The target is carboxylesterase 2 from Gammaproteobacteria.

Target sequence: MSLEFAQYPAQGEHKATVIWLHGLGDSGDGFAPVAPQLNLPSELGIRFIFPHAPIQPVTINGGMEMRSWYDIKSIELDKRADEQGVRDSAEKVQALINQEIENGIPANKIILAGFSQGGVVSLHLAPRFEHKLAGVMALSTYMCVPEKLAQEAKHTDLNVFMAHGSQDNVVPHSAGRSAFEVLTAHNMDVSWQEYPMAHQVCAEELQAIRQWLIARLS

Starting binder sequence: PPYPVPYDDNGDTDFVELFRIMTQYLAEQRQYLRENGGTGEEFLDLAEDHQQAYTEFHRELREWLARQ

All structures and all effects of edits described here come from computational prediction, not from measurement.

Problem: With the starting binder as the template, what does L61->F do in its second helix?

Solution: Predicted affinity is about the same, and the template keeps L61. Leucine rests against target N61, while phenylalanine reaches both N61 and M64. The extra contact brings no evident benefit, which suggests that leucine is already large enough.

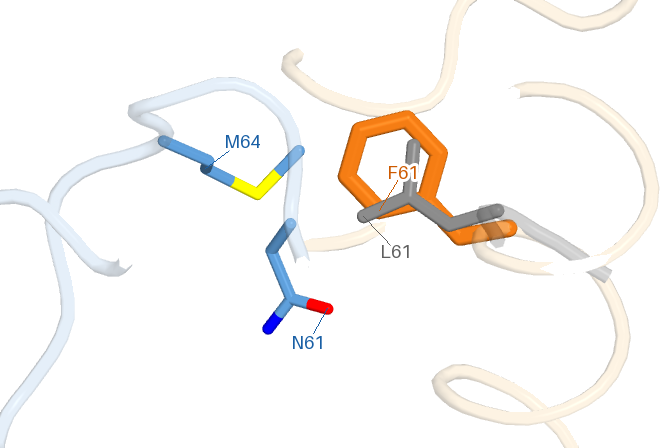
Binder edit L61->F, with the old side chain in gray, the new one in orange and target N61 and M64 in blue. The close-ups each come from a single predicted structure, whose polar contacts are dashed; some don't hold up in repeat predictions, and the text doesn't count them.

Problem: How does the binder respond to F15->L in its first helix?

Solution: The edit is expected to hurt and is dropped. F15 only grazes target M64, yet the leucine variant cannot be placed reliably on the target. So faint a contact does not explain the loss.

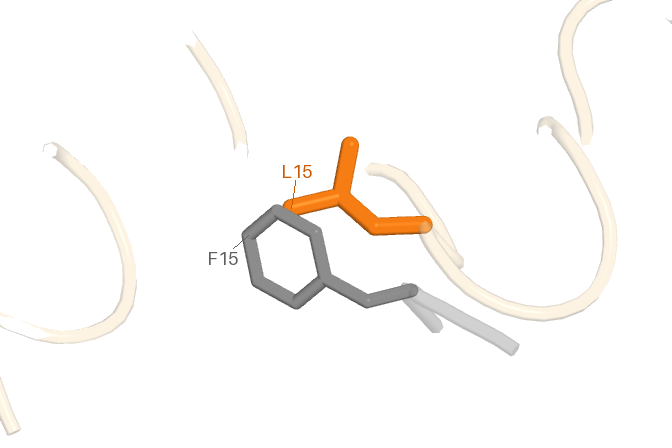
Binder edit F15->L, with no target residue near enough to be drawn.

Problem: One turn along the same helix, what follows from F19->S?

Solution: Predicted affinity decreases, so F19 stays. Its ring lies against target G25, M64 and M66, whereas the serine variant has no dependable bound position. Methionines make good partners for an aromatic ring, and a small polar serine probably leaves them uncovered.

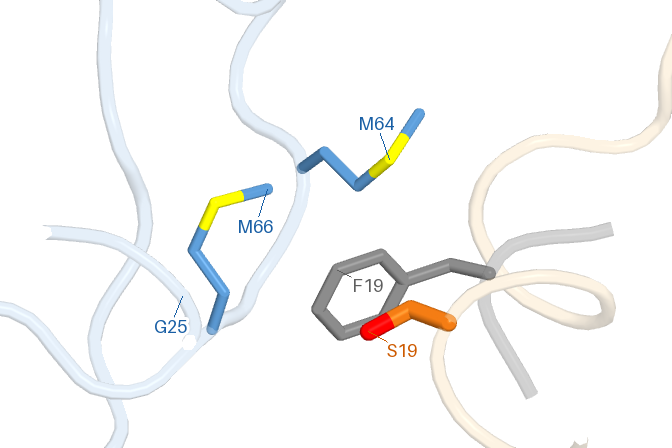
Binder edit F19->S beside target G25, M64 and M66.

Problem: H58->L puts a purely nonpolar side chain into the binder's second helix. How does this variant fare?

Solution: It is expected to be a weaker binder and is set aside. H58 fits against target L24 and M66 and forms a hydrogen bond with target N61. The variant's placement is uncertain, but a leucine side chain cannot make that bond, which may account for the loss.

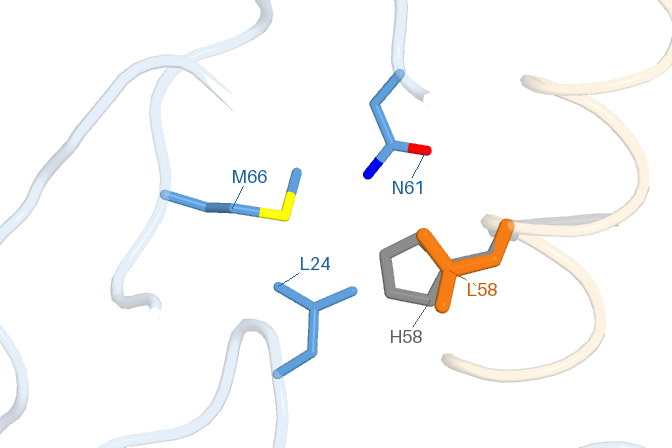
Binder edit H58->L, laid onto the template's pose, with target L24, N61 and M66.

Problem: What is the effect of Y54->R, which brings a positive charge to the second helix?

Solution: The edit is computed to be unfavorable and is not kept. Y54 sits against target G25 and D26. Arginine could in principle pair with the aspartate, but no clear binding arrangement emerges. This stretch of target loop may need a snug nonpolar surface more than an opposite charge.

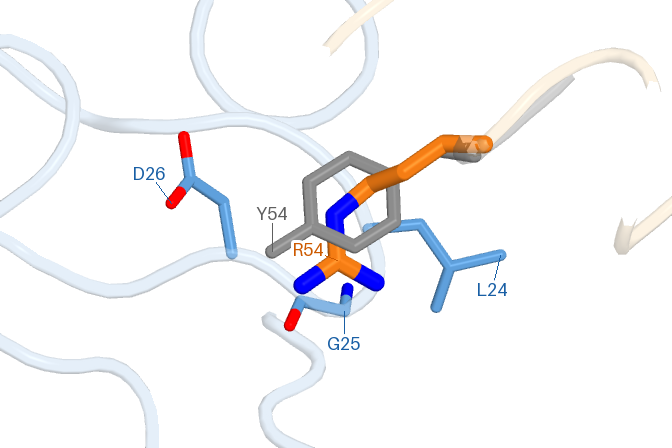
Binder edit Y54->R, superimposed on the template's pose, with target L24, G25 and D26.

Problem: What happens when F15->W enlarges the ring at binder position 15?

Solution: This is a predicted gain, and the variant becomes the template. Like phenylalanine, tryptophan only brushes target M64. The differences appear elsewhere: binder R30 gains a hydrogen bond to the backbone of target D29, and binder L61 now meets target M64. The larger ring may act indirectly, by adjusting how the binder sits.

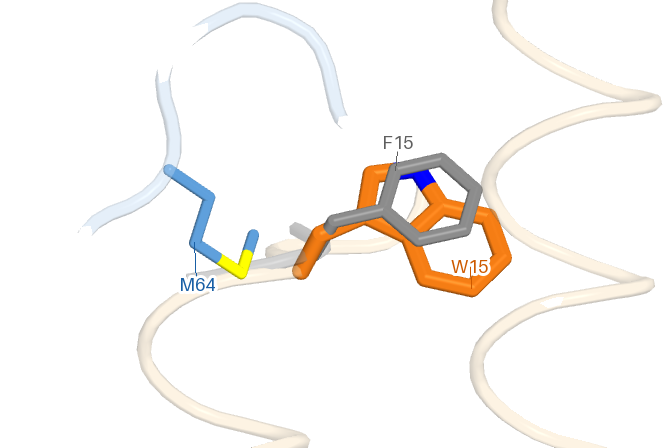
Binder edit F15->W next to target M64.

Problem: How does an acidic side chain at the same position, W15->E, compare?

Solution: Predicted affinity decreases sharply, and W15 is retained. Its light touch on target M64 gives way to a complex that cannot be modelled with confidence. That contact is too slight to explain the drop, but the glutamate, leucine and tryptophan results together suggest that this position needs a large aromatic group.

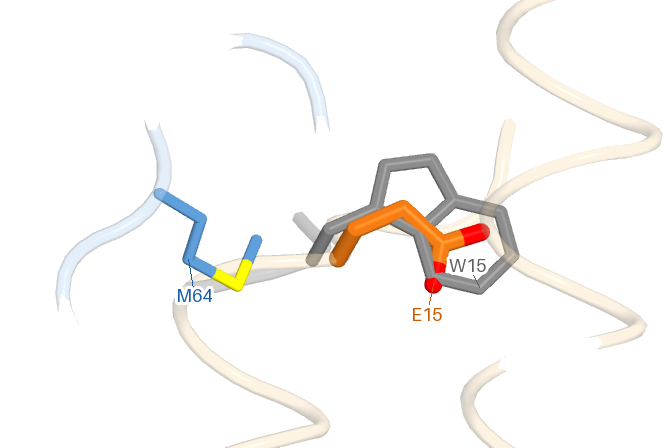
Binder edit W15->E next to target M64.

Problem: H58->F exchanges one flat ring for another. What does that do?

Solution: The result is a large predicted loss, so H58 remains. In this template, histidine nestles against target L24 and M66 and hydrogen-bonds to both target N61 and the L24 backbone. The phenylalanine variant finds no reliable placement. Since neither leucine nor phenylalanine substitutes well, the polar ring nitrogens are probably what matters.

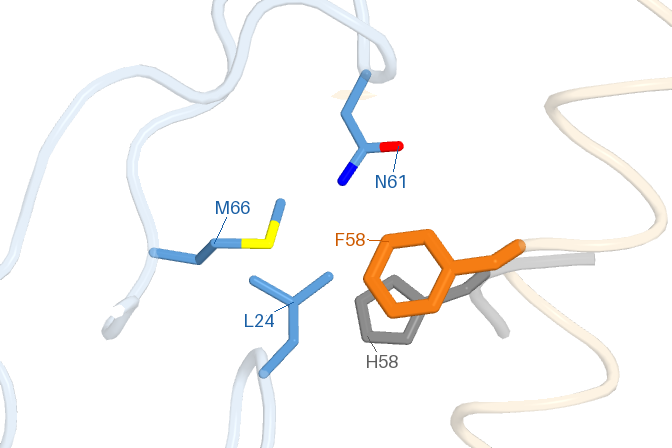
Binder edit H58->F among target L24, N61 and M66.

Problem: Near the start of the binder's second helix, what comes of L44->Y?

Solution: This variant is expected to bind more weakly, and the template is unchanged. L44 contacts A203 and L206 in a target helix. Tyrosine keeps both, adds target Q37 and C202, and hydrogen-bonds to the backbones of target V201, C202 and A203, while its own backbone bonds to Q37. However, binder F43 loses target Q37, and binder Q51 loses target F115. The bulkier residue may win its local contacts at the expense of the fit along the helix.

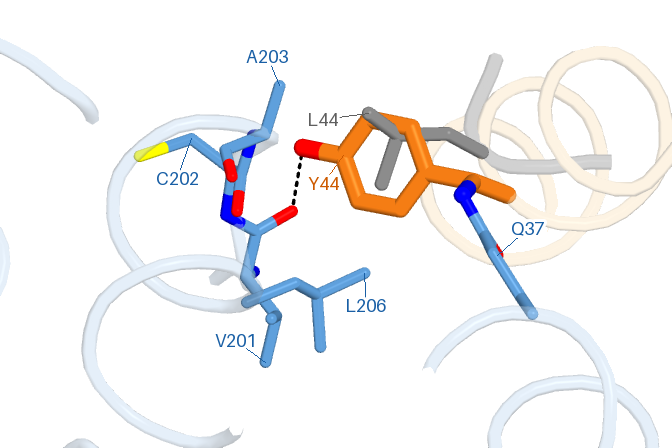
Binder edit L44->Y with target Q37, V201, C202, A203 and L206.

Problem: What does shortening a side chain with L61->A do?

Solution: It is expected to hurt badly and is not carried forward. L61 covers target N61 and M64 in this template, and with alanine the binder's position becomes uncertain. Given that phenylalanine is tolerated in the starting binder, the site seems to need a minimum of nonpolar bulk, which a methyl group does not supply.

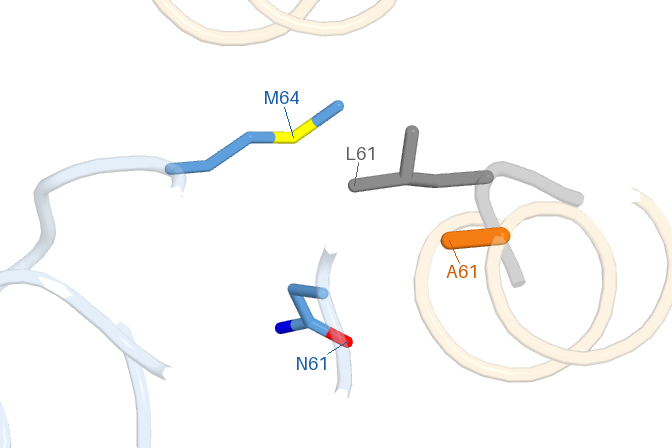
Binder edit L61->A beside target N61 and M64.

Problem: Y54->L replaces an aromatic ring with a branched aliphatic group. What is the outcome?

Solution: Predicted affinity increases greatly, and this variant takes over as the template. Leucine touches the same target residues as tyrosine, G25 and D26, so the contacts alone do not explain the gain. Glycine has no side chain and leaves its backbone open to close approach, and a compact leucine may fit there more comfortably than tyrosine or arginine.

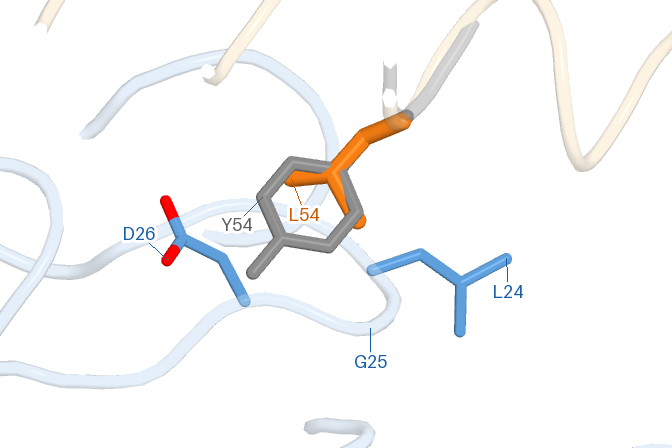
Binder edit Y54->L with target L24, G25 and D26.

Problem: In the binder's first helix, how does L26->F play out?

Solution: The computed effect is about neutral, and binder L26 stays. Neither side chain makes a consistent contact with the target, so the swap probably has little bearing on the interface.

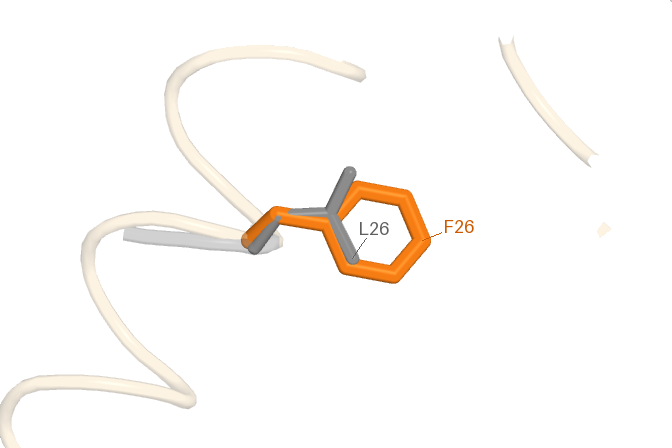
Binder edit L26->F, with no target residue within drawing distance.

Problem: What follows from Q51->Y, in the middle of the second helix?

Solution: The edit is computed to be strongly unfavorable and is discarded. In this template, Q51 hydrogen-bonds to target D26 and lies against target F31 and F115. Those aromatic neighbors might seem to suit tyrosine, but the variant yields no trustworthy complex. A rigid ring may be too large for the space, or unable to reproduce the amide's hydrogen bond.

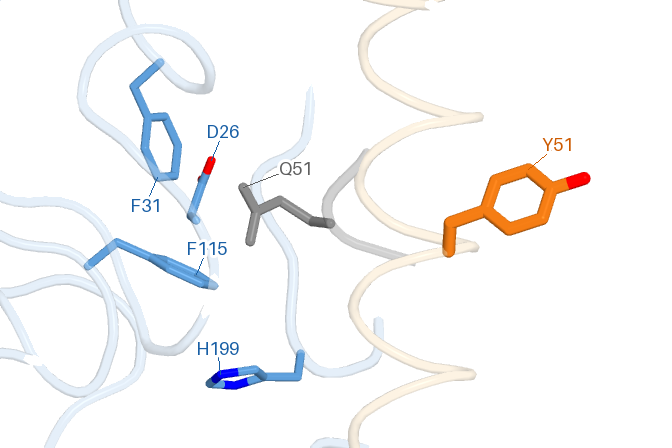
Binder edit Q51->Y, laid onto the template's pose, with target D26, F31, F115 and H199.

Problem: How does the binder fare with L44->P?

Solution: It is expected to be a much weaker binder, so L44 is kept. Leucine leans on target L206 here, while the proline variant has no well-defined placement. Proline lacks the backbone NH used in helical hydrogen bonding, so it may distort the second helix as well as remove a nonpolar contact.

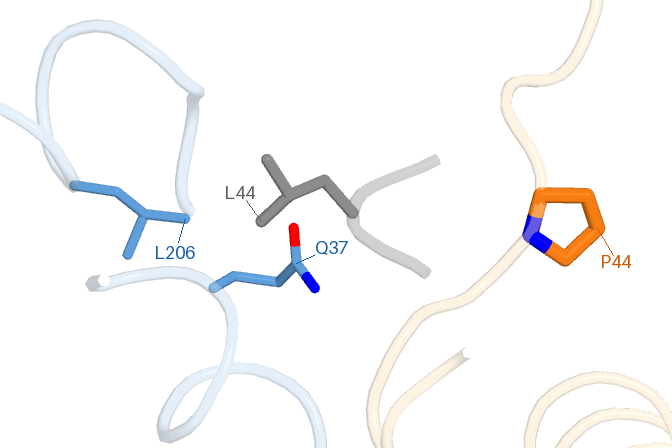
Binder edit L44->P, overlaid on the template's pose, with target Q37 and L206.

Problem: L54->M trades one nonpolar side chain for another of similar size. What changes?

Solution: There is a predicted loss, and the template retains L54. Leucine contacts target G25 and D26, but methionine holds only G25. Shape appears to count as well as hydrophobicity, with the branched side chain covering this loop better than the flexible, unbranched one.

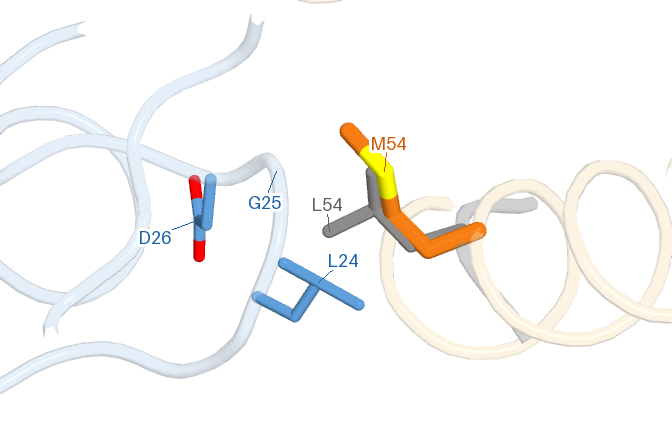
Binder edit L54->M with target L24, G25 and D26.

Problem: What does A47->Y do, placing a large ring where the second helix has a methyl group?

Solution: The edit is expected to help, and it joins the template. Alanine has no lasting contact with the target, whereas tyrosine reaches target G30, F31, V34 and V201. Binder E48 gains a contact with V201 but loses its hydrogen bond to target Q200, and binder F43 parts from target Q37. Filling a vacant, largely nonpolar patch seems to outweigh those losses.

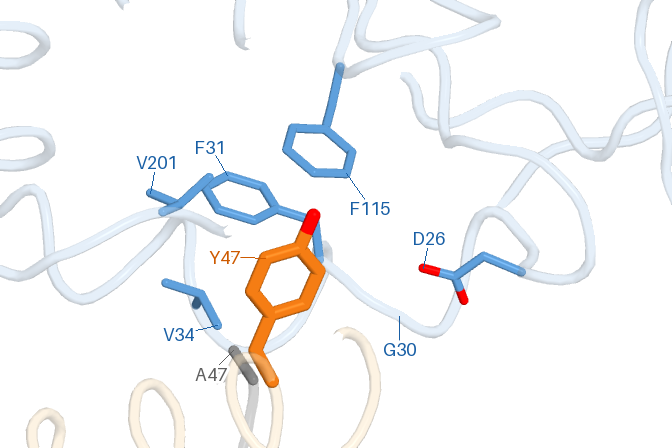
Binder edit A47->Y with target D26, G30, F31, V34, F115 and V201.

The best variant overall carries F15->W, Y54->L and A47->Y. It is predicted to be a far stronger binder than the starting design, and its interface is modelled with confidence.

Final binder sequence: PPYPVPYDDNGDTDWVELFRIMTQYLAEQRQYLRENGGTGEEFLDLYEDHQQALTEFHRELREWLARQ

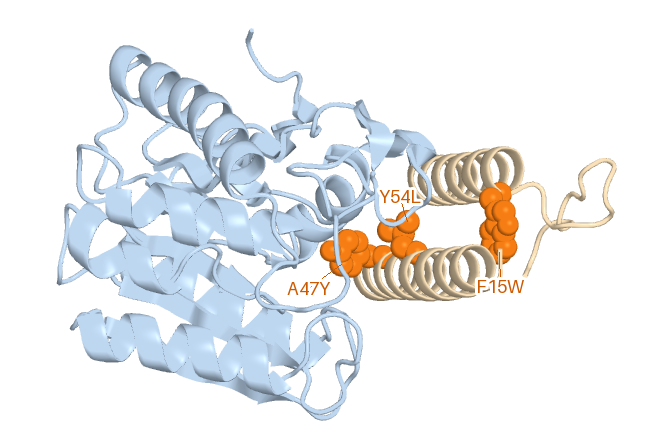
The whole final complex, with the target in pale blue, the binder in pale orange and the side chains that differ from the start as orange spheres.

Against this target, the predictions favor an interface carried mainly by the binder's second helix, with nonpolar side chains sized to each site. Leucine suits position 44, against target V34, A203 and L206. Tyrosine at 47 fills the patch around target F31 and V201, and leucine at 54 fits the target loop at G25 and D26. Position 61 needs the bulk of leucine or phenylalanine beside target N61 and M64. On the first helix, the predictions favor aromatic residues: F19 against target G25 and M66, and tryptophan at 15, despite its minimal direct contact.

They also favor keeping two polar binder residues that combine close packing with hydrogen bonds, Q51 to target D26 and H58 to target N61. Binder R30, F43, E48, T55, F57, R62 and L65 complete the modelled interface, though no variant tests them.

The edits to avoid, by these predictions, are those that shrink 19 or 61, remove the aromatic ring at 15, replace H58 with a nonpolar residue, put tyrosine at 44 or 51, or put proline at 44. At 54, tyrosine, arginine and methionine all fall short of leucine. Added bulk at the interface looks most useful where it fills unoccupied space, and extra contacts alone do not ensure a predicted gain.